Substitutions in a minibinder against a Serendipita GSKIP domain protein

The target was a GSKIP domain-containing protein from Serendipita, and the sequence used may represent only one domain of it.

Target sequence: MAAASTENFYKAELNRTMRENAFGLKSWTMIPASSTADELHSAVVRVELLEGMTVYIRLTYVGYEIIADPSTQESQSPQMEISESLDELLRALSPAFNQAYTEKLMTRLNRVLVH

The starting design was a helical minibinder of 72 residues.

Starting sequence: SDKEKLIRVLELFVEEFEREGEIPEEAAREAREFVQKAAKTSTTLPELYEKVRKYLERLRRKTRLRRYLRRL

This is the structural model for those sequences.
């Protein structure tokens, strides 16, 4: 009998939600964990917005938050709002994402009502 | 009406989530009640759709997180 997978929830969940939200982004890339503790309790993604800006987003049990570039040598801990959902964070951060989101919402609603 | 059609579709989404094991029976009952409540308090169809979609996603995420934590 194969052993049950104990994959990192945060990595799996962040990957899934990024795929669902990719429609409004230029690109995104999961960032490998730099330590065992980080690997078990969080996940990080690098996102290139349609506006051309790059942001890093971390998912933990408390939610999604924008963080400093993890490749920098300086430790930064800016005050950032934590969001319970990725799409809310991206809509607030990126006007282009918000517009794409609204267009997709109206398309989904139209398909539901036609059928 | 379009509103009645949308309510029916949203109820089917809840039923599917429960059938697939994405949320437990108790959460599915609460979600069906939420669909009816959201229908009464929403002024537009996009608003109704978004309220229910976000609610269901929140329930799914909480359920998956609880299951993950029990395995640790």
């Amino acid at each position: 009998m194969a052993a049950a997978s104990t994959e990192n929830f945060y990595k799996a969940e962040l990957n899934r939600t990024m795929r669902e939200n990719a429609f409004g982004l230029k690109s995104w890339t999961m960032i490998p964990a730099s330590s065992t503790a980080d690997e078990l309790h969080s996940a990080v993604v690098r996102v290139e917005l349609l506006e051309g800006m790059t942001v890093y987003i971390r998912l933990t049990y408390v939610g999604y938050e924008i963080i400093a570039d993890p490749s920098t040598q300086e430790s930064q801990s800016p005050q950032m709002e934590i969001s319970e959902s990725l799409d809310e964070l991206l809509r607030a951060l990126s006007p282009a994402f918000n517009q794409a989101y609204t267009e997709k919402l109206m398309t989904r609603l139209n398909r539901v009502l036609v059928h | 009406s379009d509103k009645e059609k949308l309510i029916r579709v949203l109820e089917l989404f809840v039923e599917e989530f429960e059938r697939e094991g994405e949320i437990p029976e108790e959460a599915a009952r609460e979600a069906r009640e939420f669909v009816q409540k959201a229908a009464k308090t929403s002024t537009t169809l996009p608003e109704l759709y978004e309220k229910v979609r976000k609610y269901l996603e929140r329930l799914r995420r909480k359920t998956r997180l609880r299951r993950y934590l029990r395995r640790l």

The site on the target was mostly helical. At one end lay F9 and Y10, followed by the charged residues E13 and R16. The middle held S85, D87, E88 and R91. At the other end, the C-terminal helix presented Y101, R108 and a nonpolar stretch made of L105, M106, L109, V112 and L113. The binder's first helix met that C-terminal stretch, while its third helix ran the length of the site.

All structures and binding outcomes described here were computed, and none was measured. Each trial made one substitution in the best design so far, called the reference, and was compared with it.

Trial 1. The substitution was Y to N at position 68, in the binder's third helix, where the tyrosine packed against target F9. Predicted affinity for the variant fell sharply, and the reference was kept. No reliable bound arrangement emerged, so the asparagine's contacts could not be assigned. Asparagine is small and polar, and it probably could not replace the broad aromatic surface that had covered the target's phenylalanine.

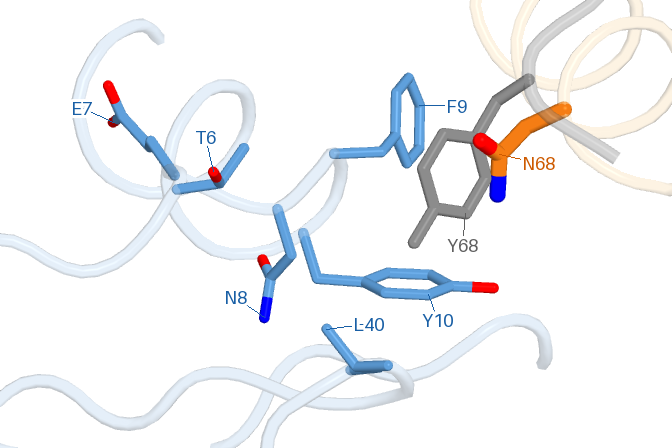
Y to N at binder position 68, with the old side chain in gray, the new one in orange, and target residues including T6, F9 and Y10 in blue. In every panel, a dashed line is a polar contact in that particular model; the text counts only contacts that most of the models share.

Trial 2. R was changed to N at position 71, near the end of the binder's third helix, where the arginine had no stable contact with the target. The variant was predicted to bind about as tightly as the reference and was not carried forward. The asparagine rested against target A2, while binder R61 lost its packing against target E13. These shifts either offset each other or mattered little.

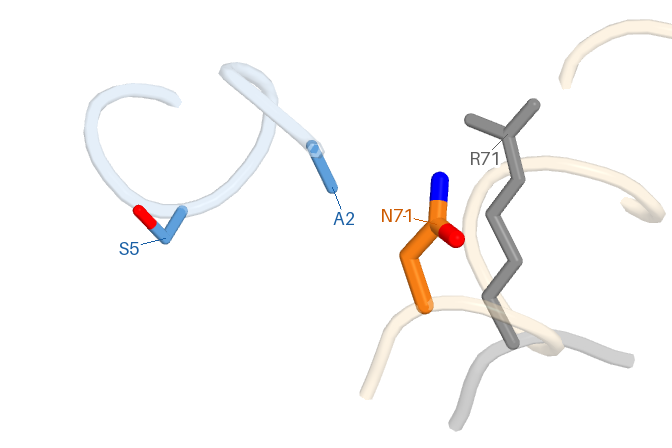
R to N at binder position 71, shown with target A2 and S5.

Trial 3. D became E at position 2, in the binder's first helix. The aspartate had packed against target L113. With the glutamate in place, the binder matched the reference in predicted binding, and D2 was retained. The longer side chain only grazed L113. An acidic group has little to offer a leucine, so the exact fit of this contact was probably of minor importance.

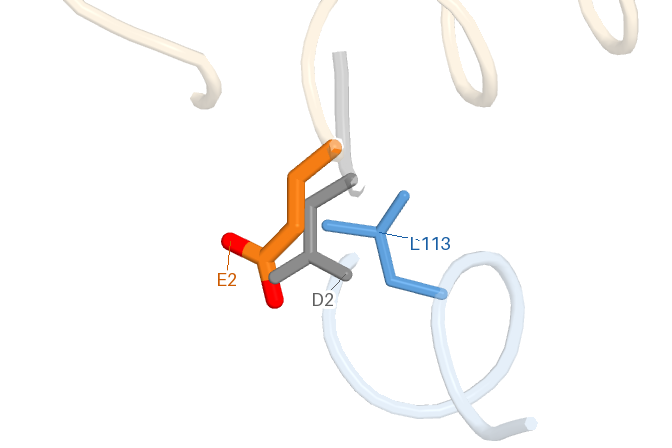
D to E at binder position 2, shown with target L113.

Trial 4. The substitution was Y to K at position 49, in the binder's third helix, where the ring lay against target L105 and L109. Against the target, the variant was predicted to perform far worse than the reference, and it was dropped. The modelled complex was too uncertain to read contacts from. The likely cause was the exchange of a flat, largely nonpolar ring for a flexible, charged chain on a leucine surface. The positive charge of nearby target R108 may have added to the penalty.

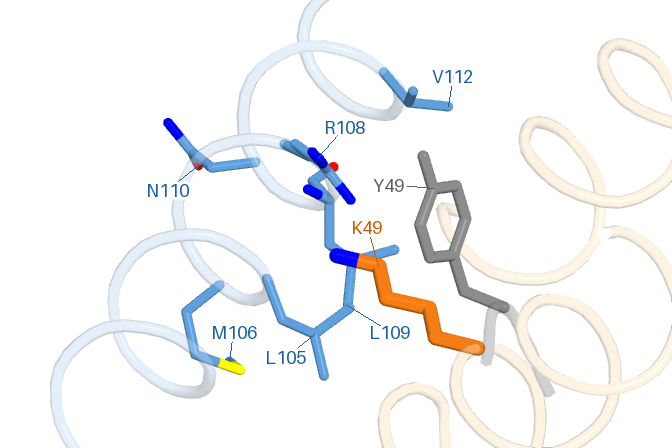
Y to K at binder position 49, with the variant overlaid on the earlier design's pose and shown with target L105, R108, L109 and V112.

Trial 5. Y was replaced by F at position 55, a residue of the binder's third helix that made no consistent contact with the target. Predicted affinity went up, and the variant became the reference. The phenylalanine made no consistent contact either, so the interface did not explain the gain. Removing the hydroxyl may have suited the packing of the binder's own helices, but that remained a conjecture.

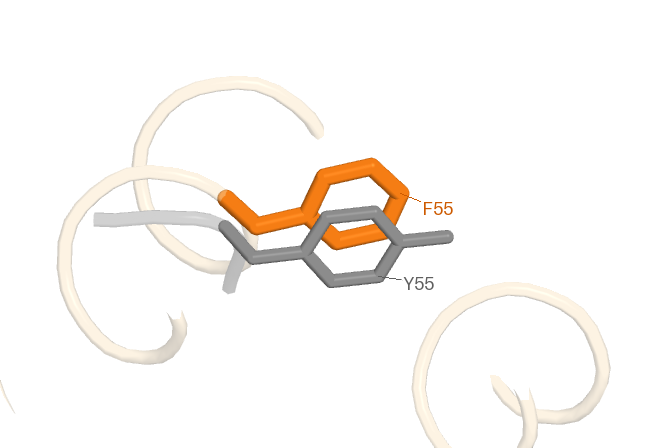
Y to F at binder position 55, with no target residue near enough to be drawn.

Trial 6. R was changed to L at position 53, in the binder's third helix. The arginine formed a salt bridge with target D87 and a hydrogen bond with target Y101, and it also sat close to the like charge of target R108. The variant was predicted to bind more tightly and became the reference, now carrying F55 and L53. The leucine itself only brushed target L105 and R108, but the contacts around it changed. Binder Y49 gained packing against target R108, binder E50 formed a salt bridge with target R91 and no longer lay near target D87, and binder R64 packed against target R16. Binder R60 lost both its salt bridge with target E13 and its unfavorable proximity to target R16. A compact, neutral side chain probably relieved charge repulsion and let its neighbors settle, which outweighed the polar bonds given up.

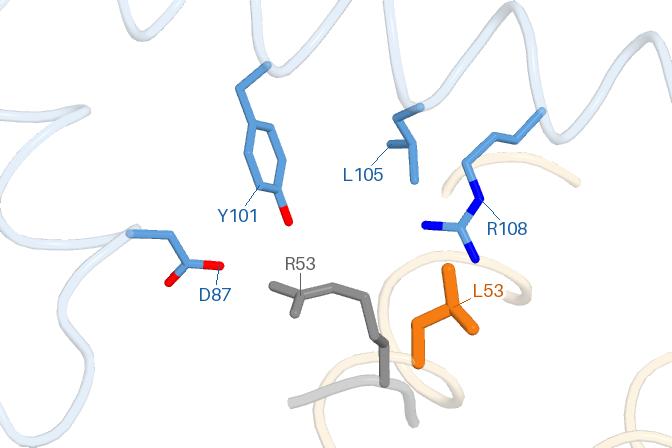
R to L at binder position 53, shown with target D87, Y101, L105 and R108.

Trial 7. R became Y at position 58, in the binder's third helix, where the arginine made only glancing contact with target E84. With the tyrosine in place, predicted binding was level with the reference, which stayed as it was. The tyrosine found no steady partner on the target. The arginine's approach to the acidic loop residue had apparently contributed little, despite their opposite charges.

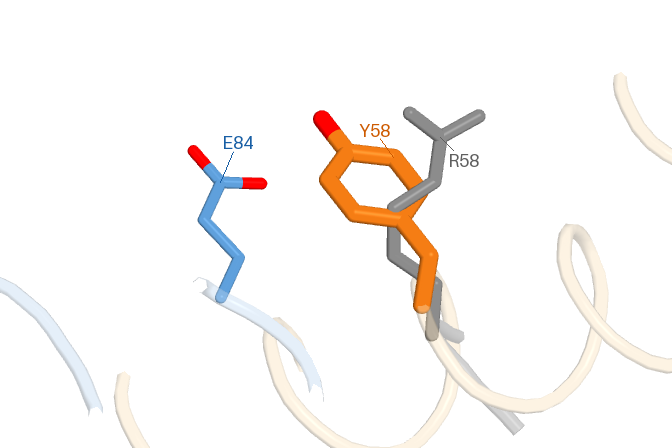
R to Y at binder position 58, shown with target E84.

Trial 8. The substitution was L to F at binder position 53, where the leucine lightly touched target L105 and R108. The variant was predicted to perform worse than the reference, and L53 was kept. The phenylalanine held no stable contact with the target. Both residues are neutral and nonpolar, so the absence of charge was not all that mattered here. The larger, more rigid ring may have been unable to fit where the leucine did.

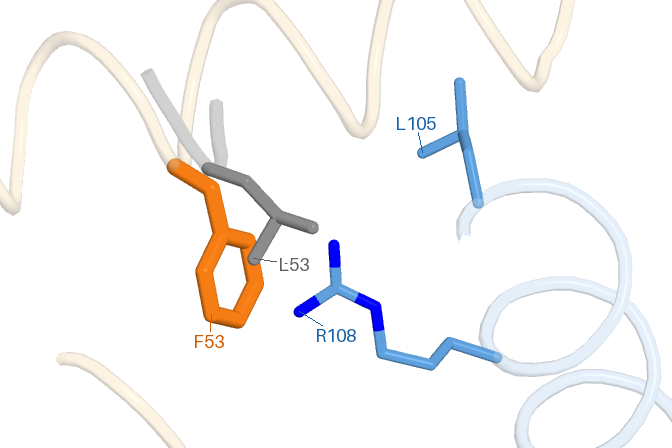
L to F at binder position 53, shown with target L105 and R108.

Trial 9. K was replaced by M at position 5, in the binder's first helix. The lysine donated a hydrogen bond to the backbone of target L113. Predicted affinity stayed about the same, and the substitution was not adopted. Methionine could not make that bond, but it packed against L113 instead. Nonpolar contact seemed to compensate for the loss of a polar bond at the edge of the site.

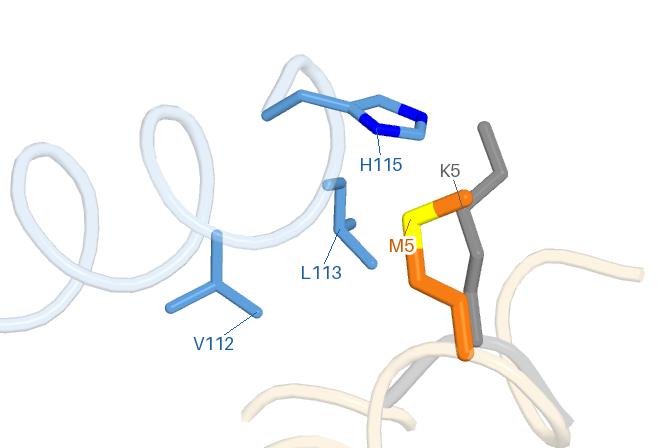
K to M at binder position 5, shown with target V112, L113 and H115.

Trial 10. Y was changed to W at binder position 68, where the tyrosine still packed against target F9. The variant was predicted to bind more loosely than the reference and was set aside. The tryptophan kept the contact with F9 and also reached target N8, so touching more of the target did not bring a gain. An aromatic ring appeared to preserve the bound arrangement, as asparagine had not, but the bulkier indole probably fitted less well than tyrosine.

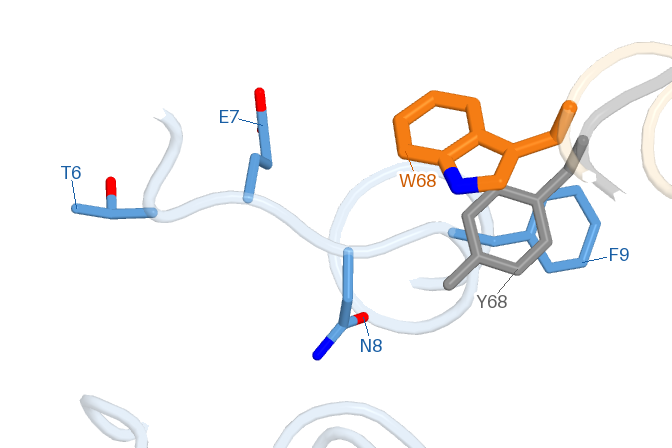
Y to W at binder position 68, shown with target T6, E7, N8 and F9.

Trial 11. Y became L at binder position 68, replacing the ring that lay on target F9 with a branched aliphatic group. With the leucine in place, the binder fell far below the reference in predicted binding, and Y68 was retained. No trustworthy placement on the target was obtained. Taken with the asparagine and tryptophan variants, this suggested that hydrophobicity alone was insufficient and that the position needed an aromatic ring of about tyrosine's size.

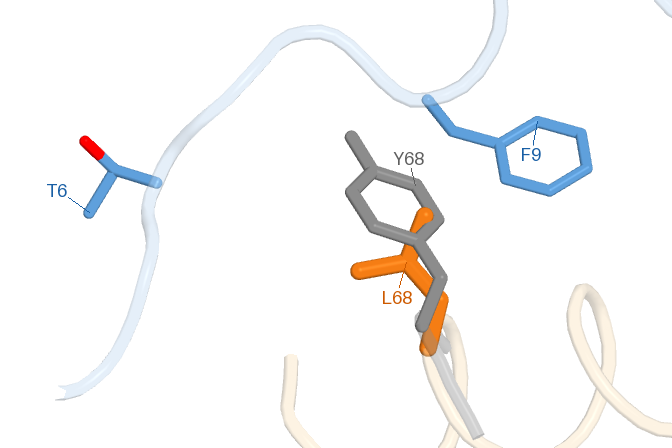
Y to L at binder position 68, shown with target T6 and F9.

Trial 12. The substitution was L to R at position 65, about one helical turn from binder Y68, where the leucine also packed against target F9. The variant was predicted to perform on par with the reference, which was kept. The arginine still packed against F9. Its aliphatic stem probably stood in for the leucine, leaving the charged tip free to face solvent.

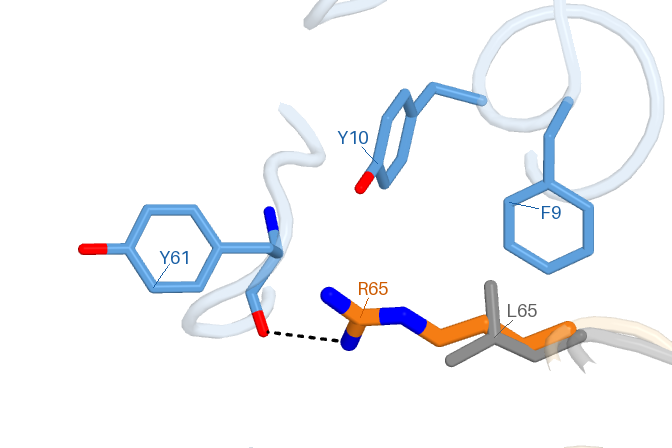
L to R at binder position 65, shown with target F9, Y10 and Y61.

Trial 13. R was changed to N at binder position 71, this time in the reference carrying F55 and L53, in which the arginine just reached target M1. Predicted affinity was essentially unchanged, and R71 stayed. The asparagine had no lasting contact with the target. The agreement with trial 2 suggested that this position contributed little in either background.

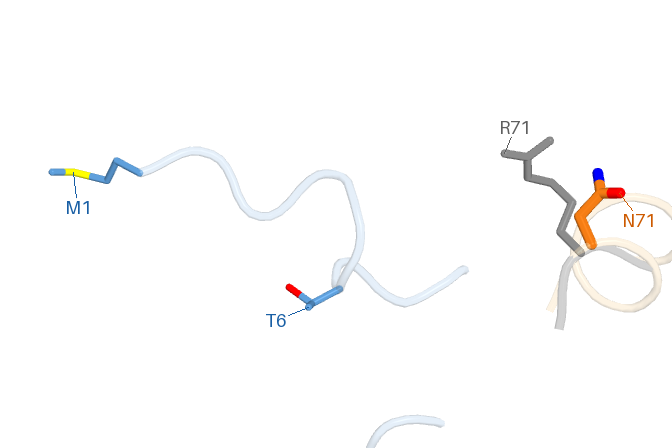
R to N at binder position 71, shown with target M1 and T6.

Trial 14. L was replaced by M at binder position 65, where the leucine lay against target F9. The variant was predicted to bind much as the reference did and was not carried forward. The methionine packed against both F9 and Y10 of the target, with no evident benefit from the added contact. Leucine, arginine and methionine all offer an aliphatic stretch, which may have been all this position required.

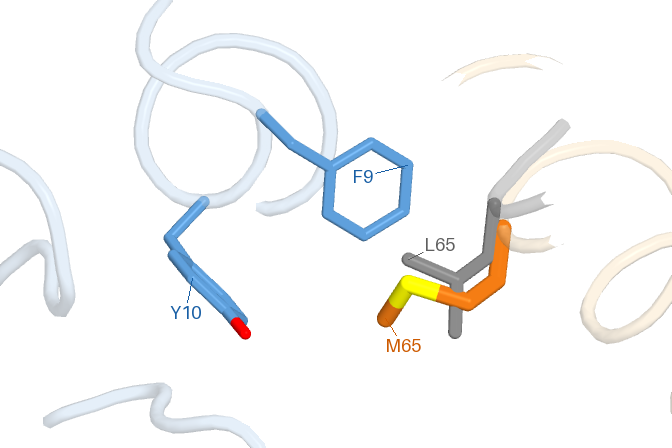
L to M at binder position 65, shown with target F9 and Y10.

Trial 15. Y became F at binder position 49, where the tyrosine now packed against target L105, R108 and L109. With the phenylalanine in place, the binder was predicted to outperform the reference, and it took over that role with F55 and L53 retained. The ring touched the same residues as before, so no new partner accounted for the gain. Removing the hydroxyl may have avoided the cost of burying a polar group on a mostly nonpolar surface. That reading also fitted the large predicted loss with lysine in trial 4.

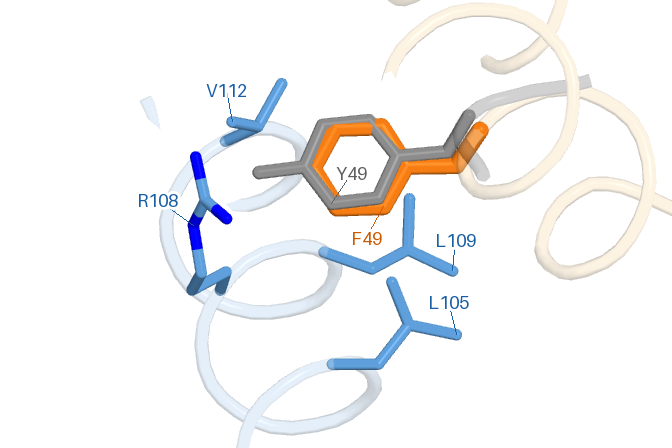
Y to F at binder position 49, shown with target L105, R108, L109 and V112.

Trial 16. The substitution was R to V at position 61, in the binder's third helix, where the arginine packed against the target's loop residue S85. The variant was predicted to perform worse than the reference and was dropped. The valine made only marginal contact with target F9, E13 and R16. Elsewhere, binder E50 gained packing against target Y101 and binder K54 gained a salt bridge with target D87. However, binder E57 came close to the like charge of target E13, and binder R64 lost its packing against target R16. Valine was probably too short to reach the loop, and its branched side chain is also less suited to a helix.

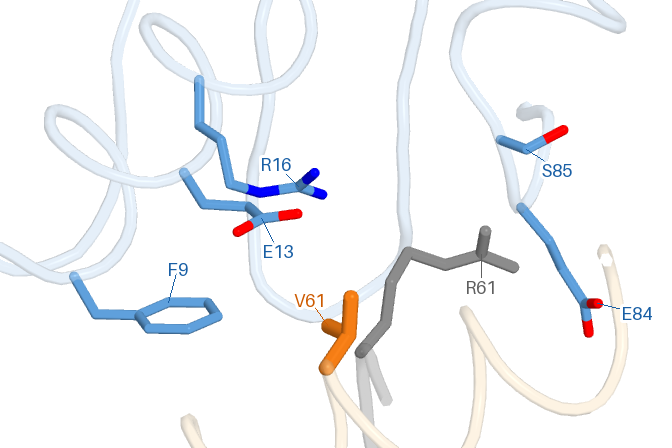
R to V at binder position 61, shown with target F9, E13, R16, E84 and S85.

Trial 17. K was changed to E at position 62, in the binder's third helix, where the lysine had no stable contact with the target. Predicted affinity went down, and K62 was kept. The glutamate had no stable contact either, leaving the loss unexplained at the interface. Reversing the charge may have disturbed interactions within the binder or its longer-range attraction to the target.

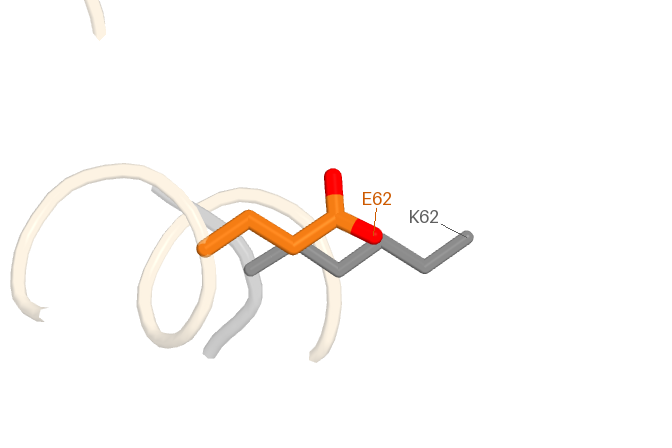
K to E at binder position 62, with no target residue near enough to be drawn.

Trial 18. L was replaced by F at position 45, in the binder's third helix, where the leucine grazed target L109 and L113. The variant was predicted to bind far more loosely than the reference and was not adopted. The phenylalanine grazed the same residues, and binder D2 lost its packing against target L113. That small change hardly explained so large a loss, especially as weakening the same contact had been tolerated in trial 3. The ring may have crowded the binder's helices and distorted the surface they presented together.

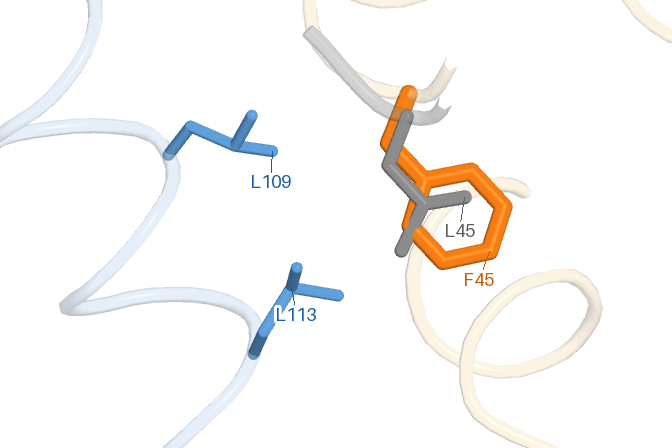
L to F at binder position 45, shown with target L109 and L113.

The best design overall was the variant from trial 15, which combined Y to F at position 49, R to L at position 53 and Y to F at position 55. It was predicted to bind far better than the starting design, and its interface was modelled with confidence.

Final sequence: SDKEKLIRVLELFVEEFEREGEIPEEAAREAREFVQKAAKTSTTLPELFEKVLKFLERLRRKTRLRRYLRRL

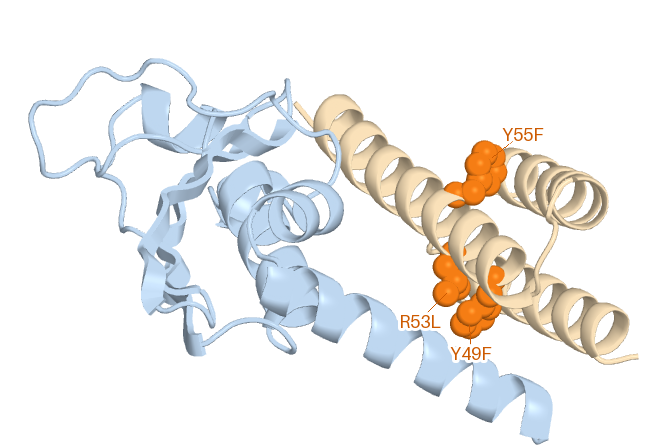
The whole final complex, with the target in pale blue, the binder in pale orange, and the side chains that differ from the start as orange spheres.

The predictions favored a binder with an aromatic anchor toward each end of the site. At binder position 49, phenylalanine was the best of the residues tried against target L105, R108 and L109. Binder L6, V9 and P46 extended that nonpolar patch over target M106, L109 and V112, although they were never varied. At binder position 68, tyrosine was preferred against target F9. Tryptophan was predicted to weaken binding there, and leucine and asparagine to weaken it greatly.

Between the anchors, the predictions favored a compact, neutral leucine at binder position 53, beside target R108, and the long arginine at position 61, reaching target S85. The final model also had salt bridges from binder E50, K54 and R64 to target R91, E88 and E13, respectively, but their individual worth was not tested. Away from direct contact, phenylalanine at binder position 55 and lysine at 62 were preferred for reasons that remained uncertain. Binder positions 2, 5, 58, 65 and 71 tolerated the substitutions tried.

The changes to avoid, on these predictions, were removing either aromatic anchor, placing a positive charge at binder position 49 or 53, enlarging the leucine at 45 or 53 to phenylalanine, shortening R61 to valine, and reversing the charge at 62.